Q: How does a nanobody grip a site where greasy and aromatic side chains lie beside acidic ones, mostly on loops? The target is a Clan AA aspartic protease from the TACK group, possibly one domain of it.

Target: MGIRVRVRIVVGERSLETSALLNSGFESDEPDVCIPVALARRLGLWPPQEVRGEDAFTAGGEVTLYVLSAQARIQLLAGGEVKSEAACVLVVNPYVDEVLLSDYVMDELGVVALSFRRGLWRHASDPPSTVRESEKPEYW

Starting nanobody: QLQLVESGGGLVQAGGSLRLSCTASGSIYNMGWFRQGPGKEREFVAVILLSSGSTYYVDSVKGRFTISRDNAKNTLYLQMNSLKSEDTAVYYCAAITSDNIFKFYWGKGTRVTVSS

A: Nothing here is measured: structures and effects on binding alike are a model's predictions. Numbering is sequential along each chain, not by an antibody scheme. The binder surrounds target Y95 with its F34, F44, V47, L49, I96 and F104, while its I101 and F102 reach target L100 and F26. Each candidate is compared with the reference, the best design so far.

Q: What does N100H do in the binder's third hypervariable loop, CDR3?

A: Binder N100 has no lasting target contact, yet the candidate underperforms in silico. Its placement is uncertain, and the contacts offer no explanation.

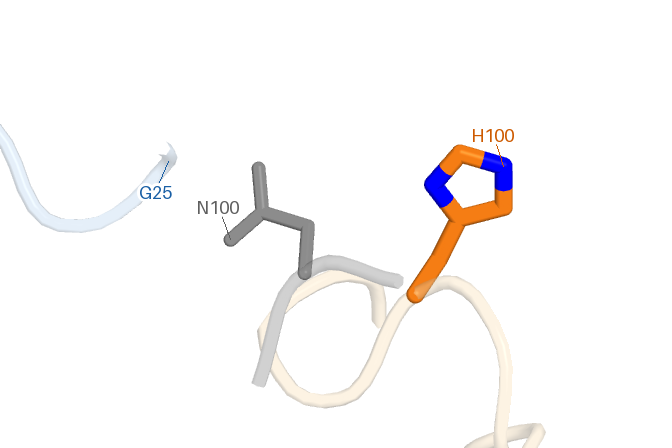
N100H near target G25, with the old side chain gray, the new one orange and target residues blue. Throughout, dashed lines are the polar contacts of just the one model drawn; the text goes by what most predictions agree on, which may be fewer bonds.

Q: And Y29D, in CDR1?

A: Y29 hydrogen-bonds to target D97. Predicted affinity is about the same, and the reference stays. No reliable binding arrangement emerges, so how the aspartate copes near another acid is unclear.

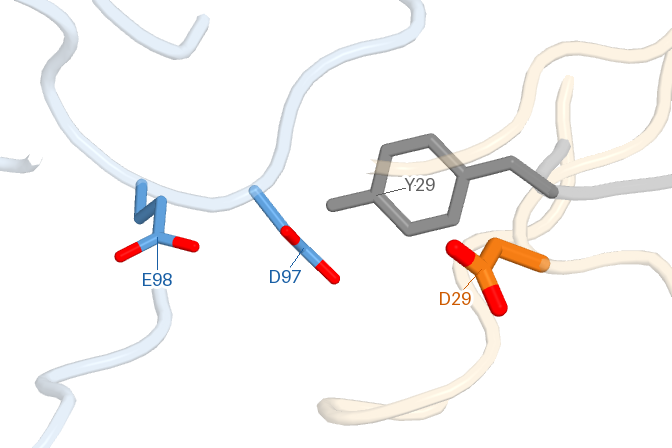
Y29D beside target D97 and E98.

Q: What about F104R, in CDR3?

A: F104 rests against target V63 and Y95. The swap comes out behind in the prediction. The model cannot place it firmly; a charge probably suits this nonpolar patch poorly.

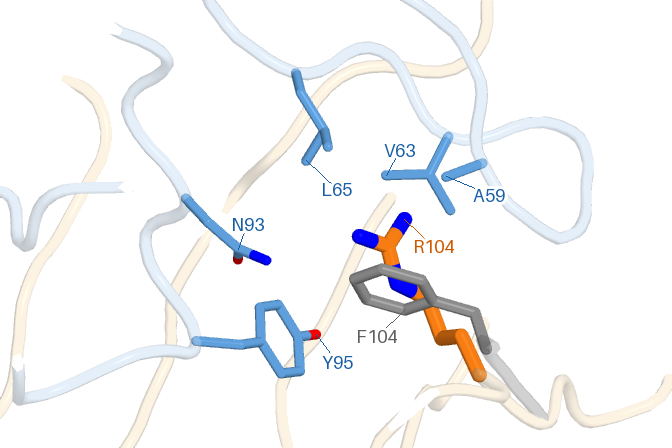
F104R overlaid on the reference pose, with target A59, V63, L65, N93 and Y95.

Q: How does I101M fare?

A: I101 lies against target L100. The prediction is roughly level, so the swap is not kept. M101 only grazes target V96, D97 and E98, while binder A94 gains contact with target Y95. Loss and gain may cancel.

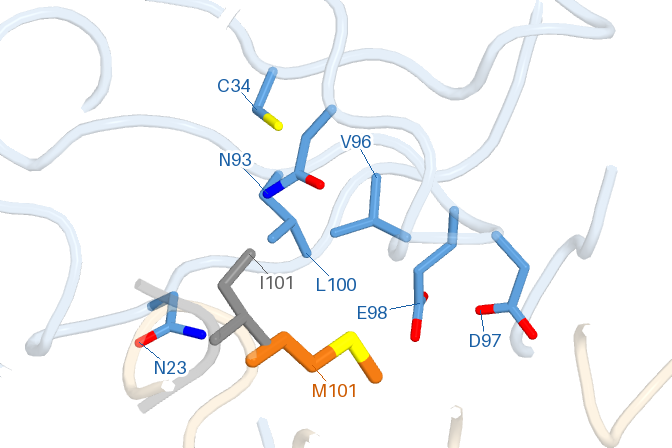
I101M among target V96, D97, E98 and L100.

Q: What happens with I28V?

A: I28 makes no persistent contact with the target. Predicted affinity is lower. The complex is poorly defined, and contacts do not explain the drop; isoleucine might support CDR1 from within.

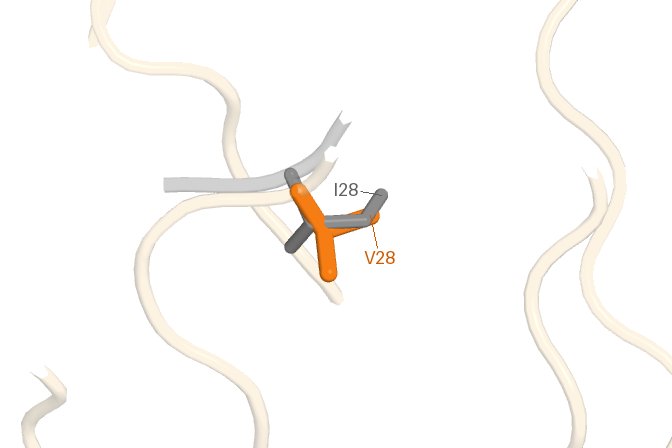
I28V, with no target residue close enough to draw.

Q: And I101L?

A: This again replaces the isoleucine touching target L100. The candidate outperforms the start by a wide margin in silico and becomes the reference. L101 keeps that contact. Target Y95 gains a hydrogen bond from the binder's A46 backbone and packing from its A94, while binder L49 leaves target D97. Leucine branches farther from the backbone than isoleucine, and methionine is unbranched, so leucine's particular shape may seat the interface better.

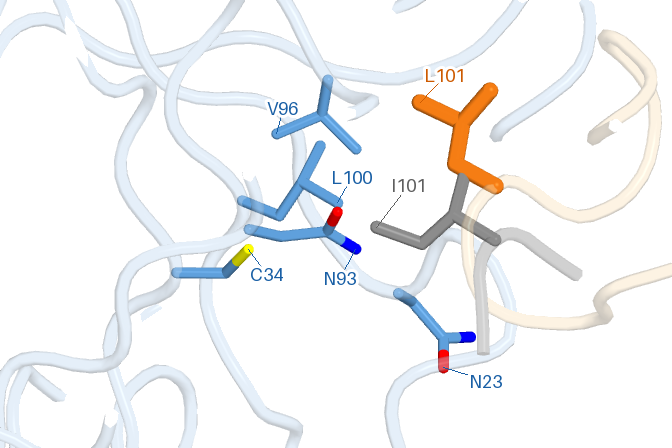
I101L with target N23, C34, N93, V96 and L100.

Q: What does L49I do, in CDR2?

A: L49 sits against target Y95. The candidate falls far behind in the prediction, with no dependable pose. Branching next to the backbone may spoil the fit around that ring, although size is unchanged.

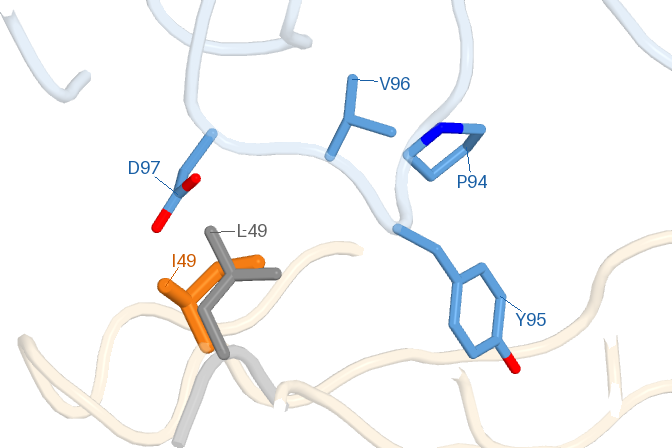
L49I beside target P94, Y95, V96 and D97.

Q: How about G32F?

A: In this reference, G32 just brushes target Y95. Predicted affinity is far lower. The binder's position is unresolved, but a phenyl ring plausibly crowds the space that glycine leaves for the tyrosine.

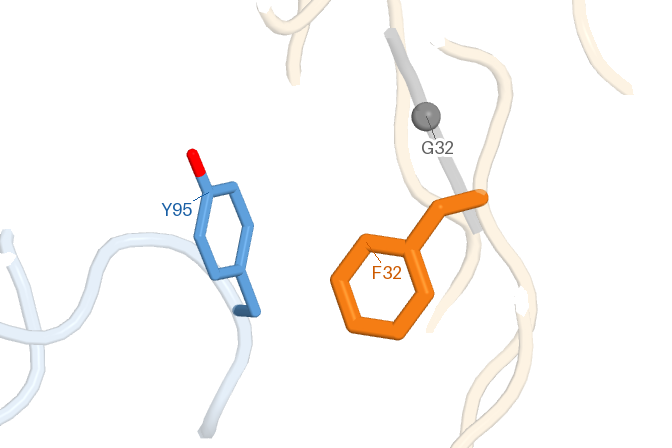
G32F next to target Y95.

Q: And F102M, back in CDR3?

A: F102 contacts target F26 and L100. The swap comes out ahead in the prediction and joins I101L in the reference. M102 retains both partners and adds target C34. A flexible chain may follow this hydrophobic surface more closely than a rigid ring.

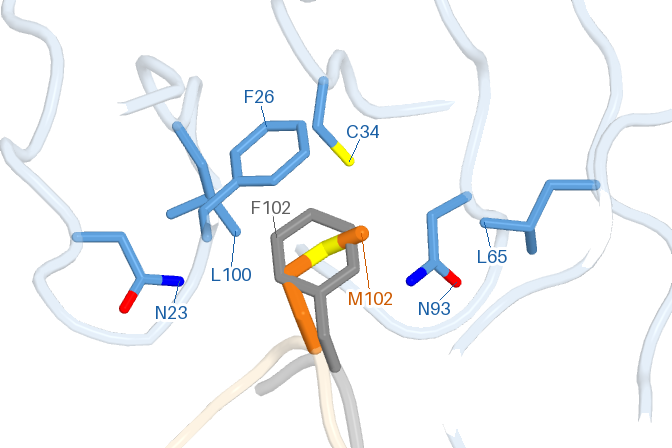
F102M among target F26, C34 and L100.

Q: What does F104R do on this background?

A: F104 now touches target T58 as well as V63 and Y95. The candidate underperforms heavily in silico and again lacks a trustworthy pose. Both results suggest that arginine cannot replace the ring's packing.

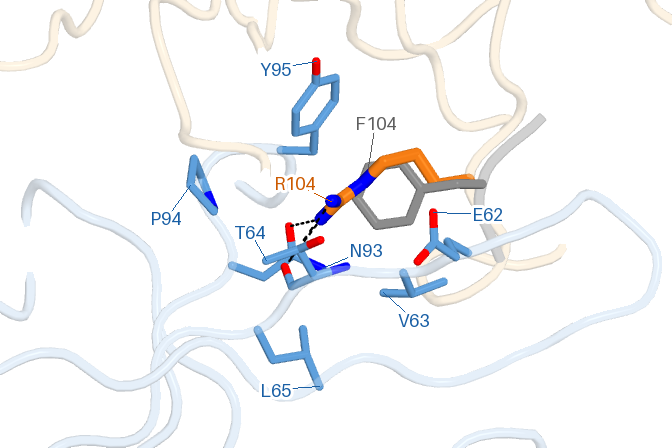
F104R with target V63, T64, L65, P94 and Y95.

Q: What about S51R, in CDR2?

A: S51 scarcely reaches target D97. Predicted affinity is higher, and the swap is carried forward with I101L/F102M. R51 forms a salt bridge with target D97 and leans on target Y139. Its length probably lets it use both the acid and the aromatic surface.

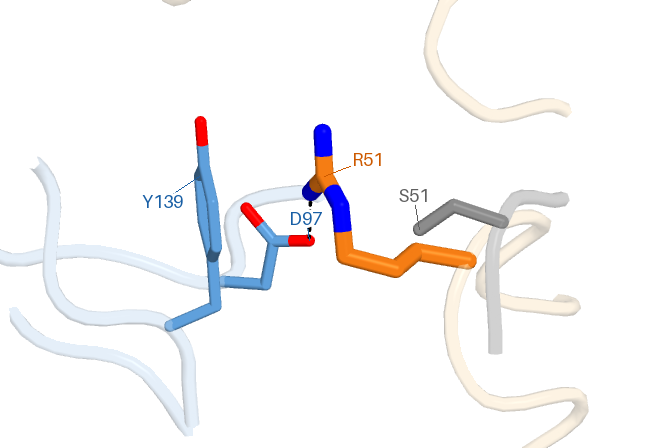
S51R beside target D97 and Y139.

Q: How does V47W compare?

A: V47 nestles against target P94 and Y95. The prediction is close to a tie, leaving the reference unchanged. W47 contacts target Y95 and hydrogen-bonds to its backbone. Binder Y29 gains a hydrogen bond to target E98, and binder L101 meets target V96. However, the binder loses hydrogen bonds from its W33 backbone to target Y95 and from its E41 to target T64, plus the contact of its F44 with target Y66. The larger side chain seems to trade one set of contacts for another.

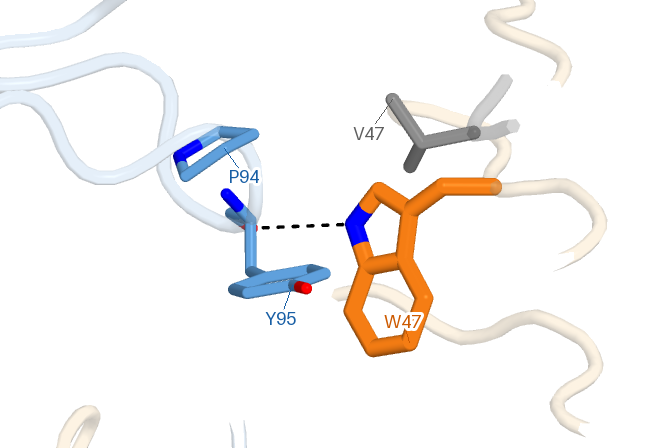
V47W against target P94 and Y95.

Q: And Y29K?

A: Y29 both presses on target D97 and hydrogen-bonds to it. This candidate comes out behind in the prediction. K29 makes a salt bridge with that aspartate, but binder R51 loses its own. The two cations likely compete for one partner.

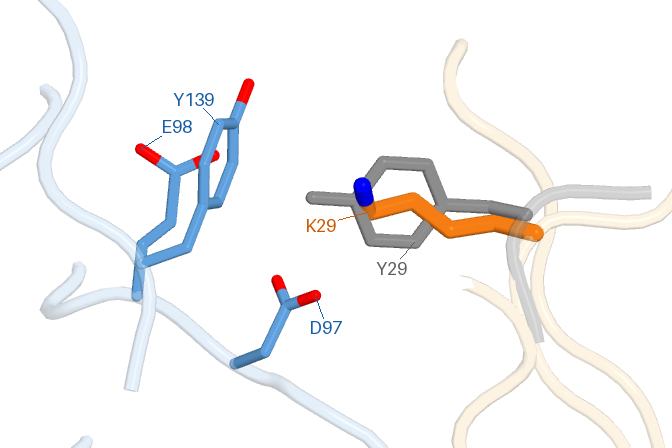
Y29K near target D97, E98 and Y139.

Q: What does N30P do, next door in CDR1?

A: N30 hydrogen-bonds to the backbone of target Y95. The candidate underperforms by a large margin in silico, and its docking is uncertain. Proline has no side-chain amide to make that bond and also restricts the loop's backbone; either change could account for the drop.

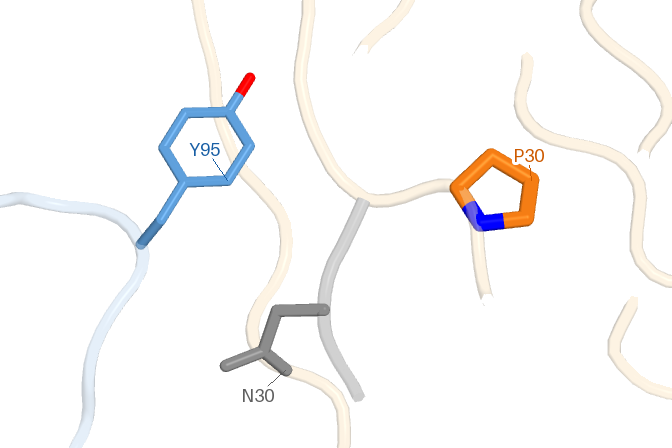
N30P overlaid on the reference pose, beside target Y95.

Q: What happens with Y29P?

A: It replaces the tyrosine contacting target D97. Predicted affinity is much lower, and the model settles on no clear complex. Since aspartate is tolerated here on the starting background, losing the ring may be only part of the cost; proline probably distorts the loop.

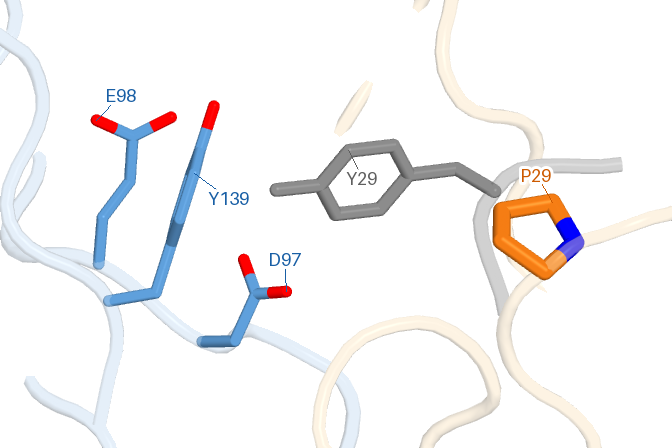
Y29P near target D97, E98 and Y139.

Q: Which design ranks highest overall?

A: The one carrying S51R/I101L/F102M. It comes out far ahead of the start in the prediction, and its interface is modelled with confidence.

Its sequence: QLQLVESGGGLVQAGGSLRLSCTASGSIYNMGWFRQGPGKEREFVAVILLRSGSTYYVDSVKGRFTISRDNAKNTLYLQMNSLKSEDTAVYYCAAITSDNLMKFYWGKGTRVTVSS

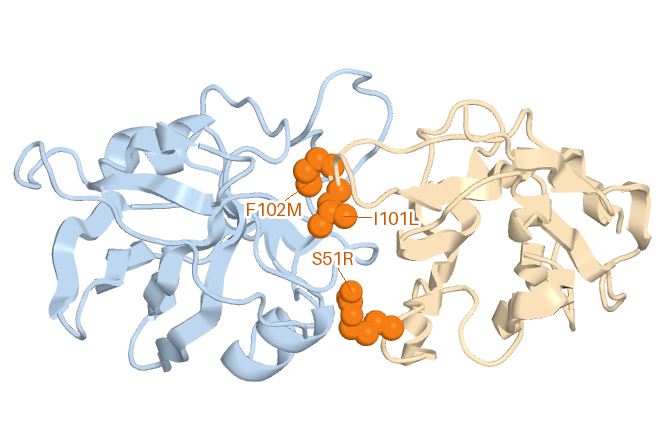
The whole final complex, with the target pale blue, the binder pale orange and the S51R/I101L/F102M side chains as orange spheres.

Q: What does this target want from a binder?

A: The predictions favor a snug, mostly hydrophobic pocket around target Y95. Binder F34, F44, V47, L49, A94, I96 and F104 line it, the binder's W33 and A46 backbones hydrogen-bond to the tyrosine, and binder N30 holds its backbone. In CDR3, they favor leucine at binder position 101 against target L100, a flexible methionine at 102 across target F26, C34, F57, T58 and L100, and phenylalanine at 104, which shares target V63 with binder F34 and W106. At the acidic edge, they favor one long cation, binder R51, paired with target D97 and resting on target Y139, with neutral binder Y29 alongside.

On the binder, the predictions argue against bulk at 32, isoleucine at 49, arginine at 104, a competing lysine at 29, and proline at 29 or 30. Tryptophan at 47 brings no net predicted gain. They also favor keeping binder I28 and N100, although neither has a lasting contact with the target.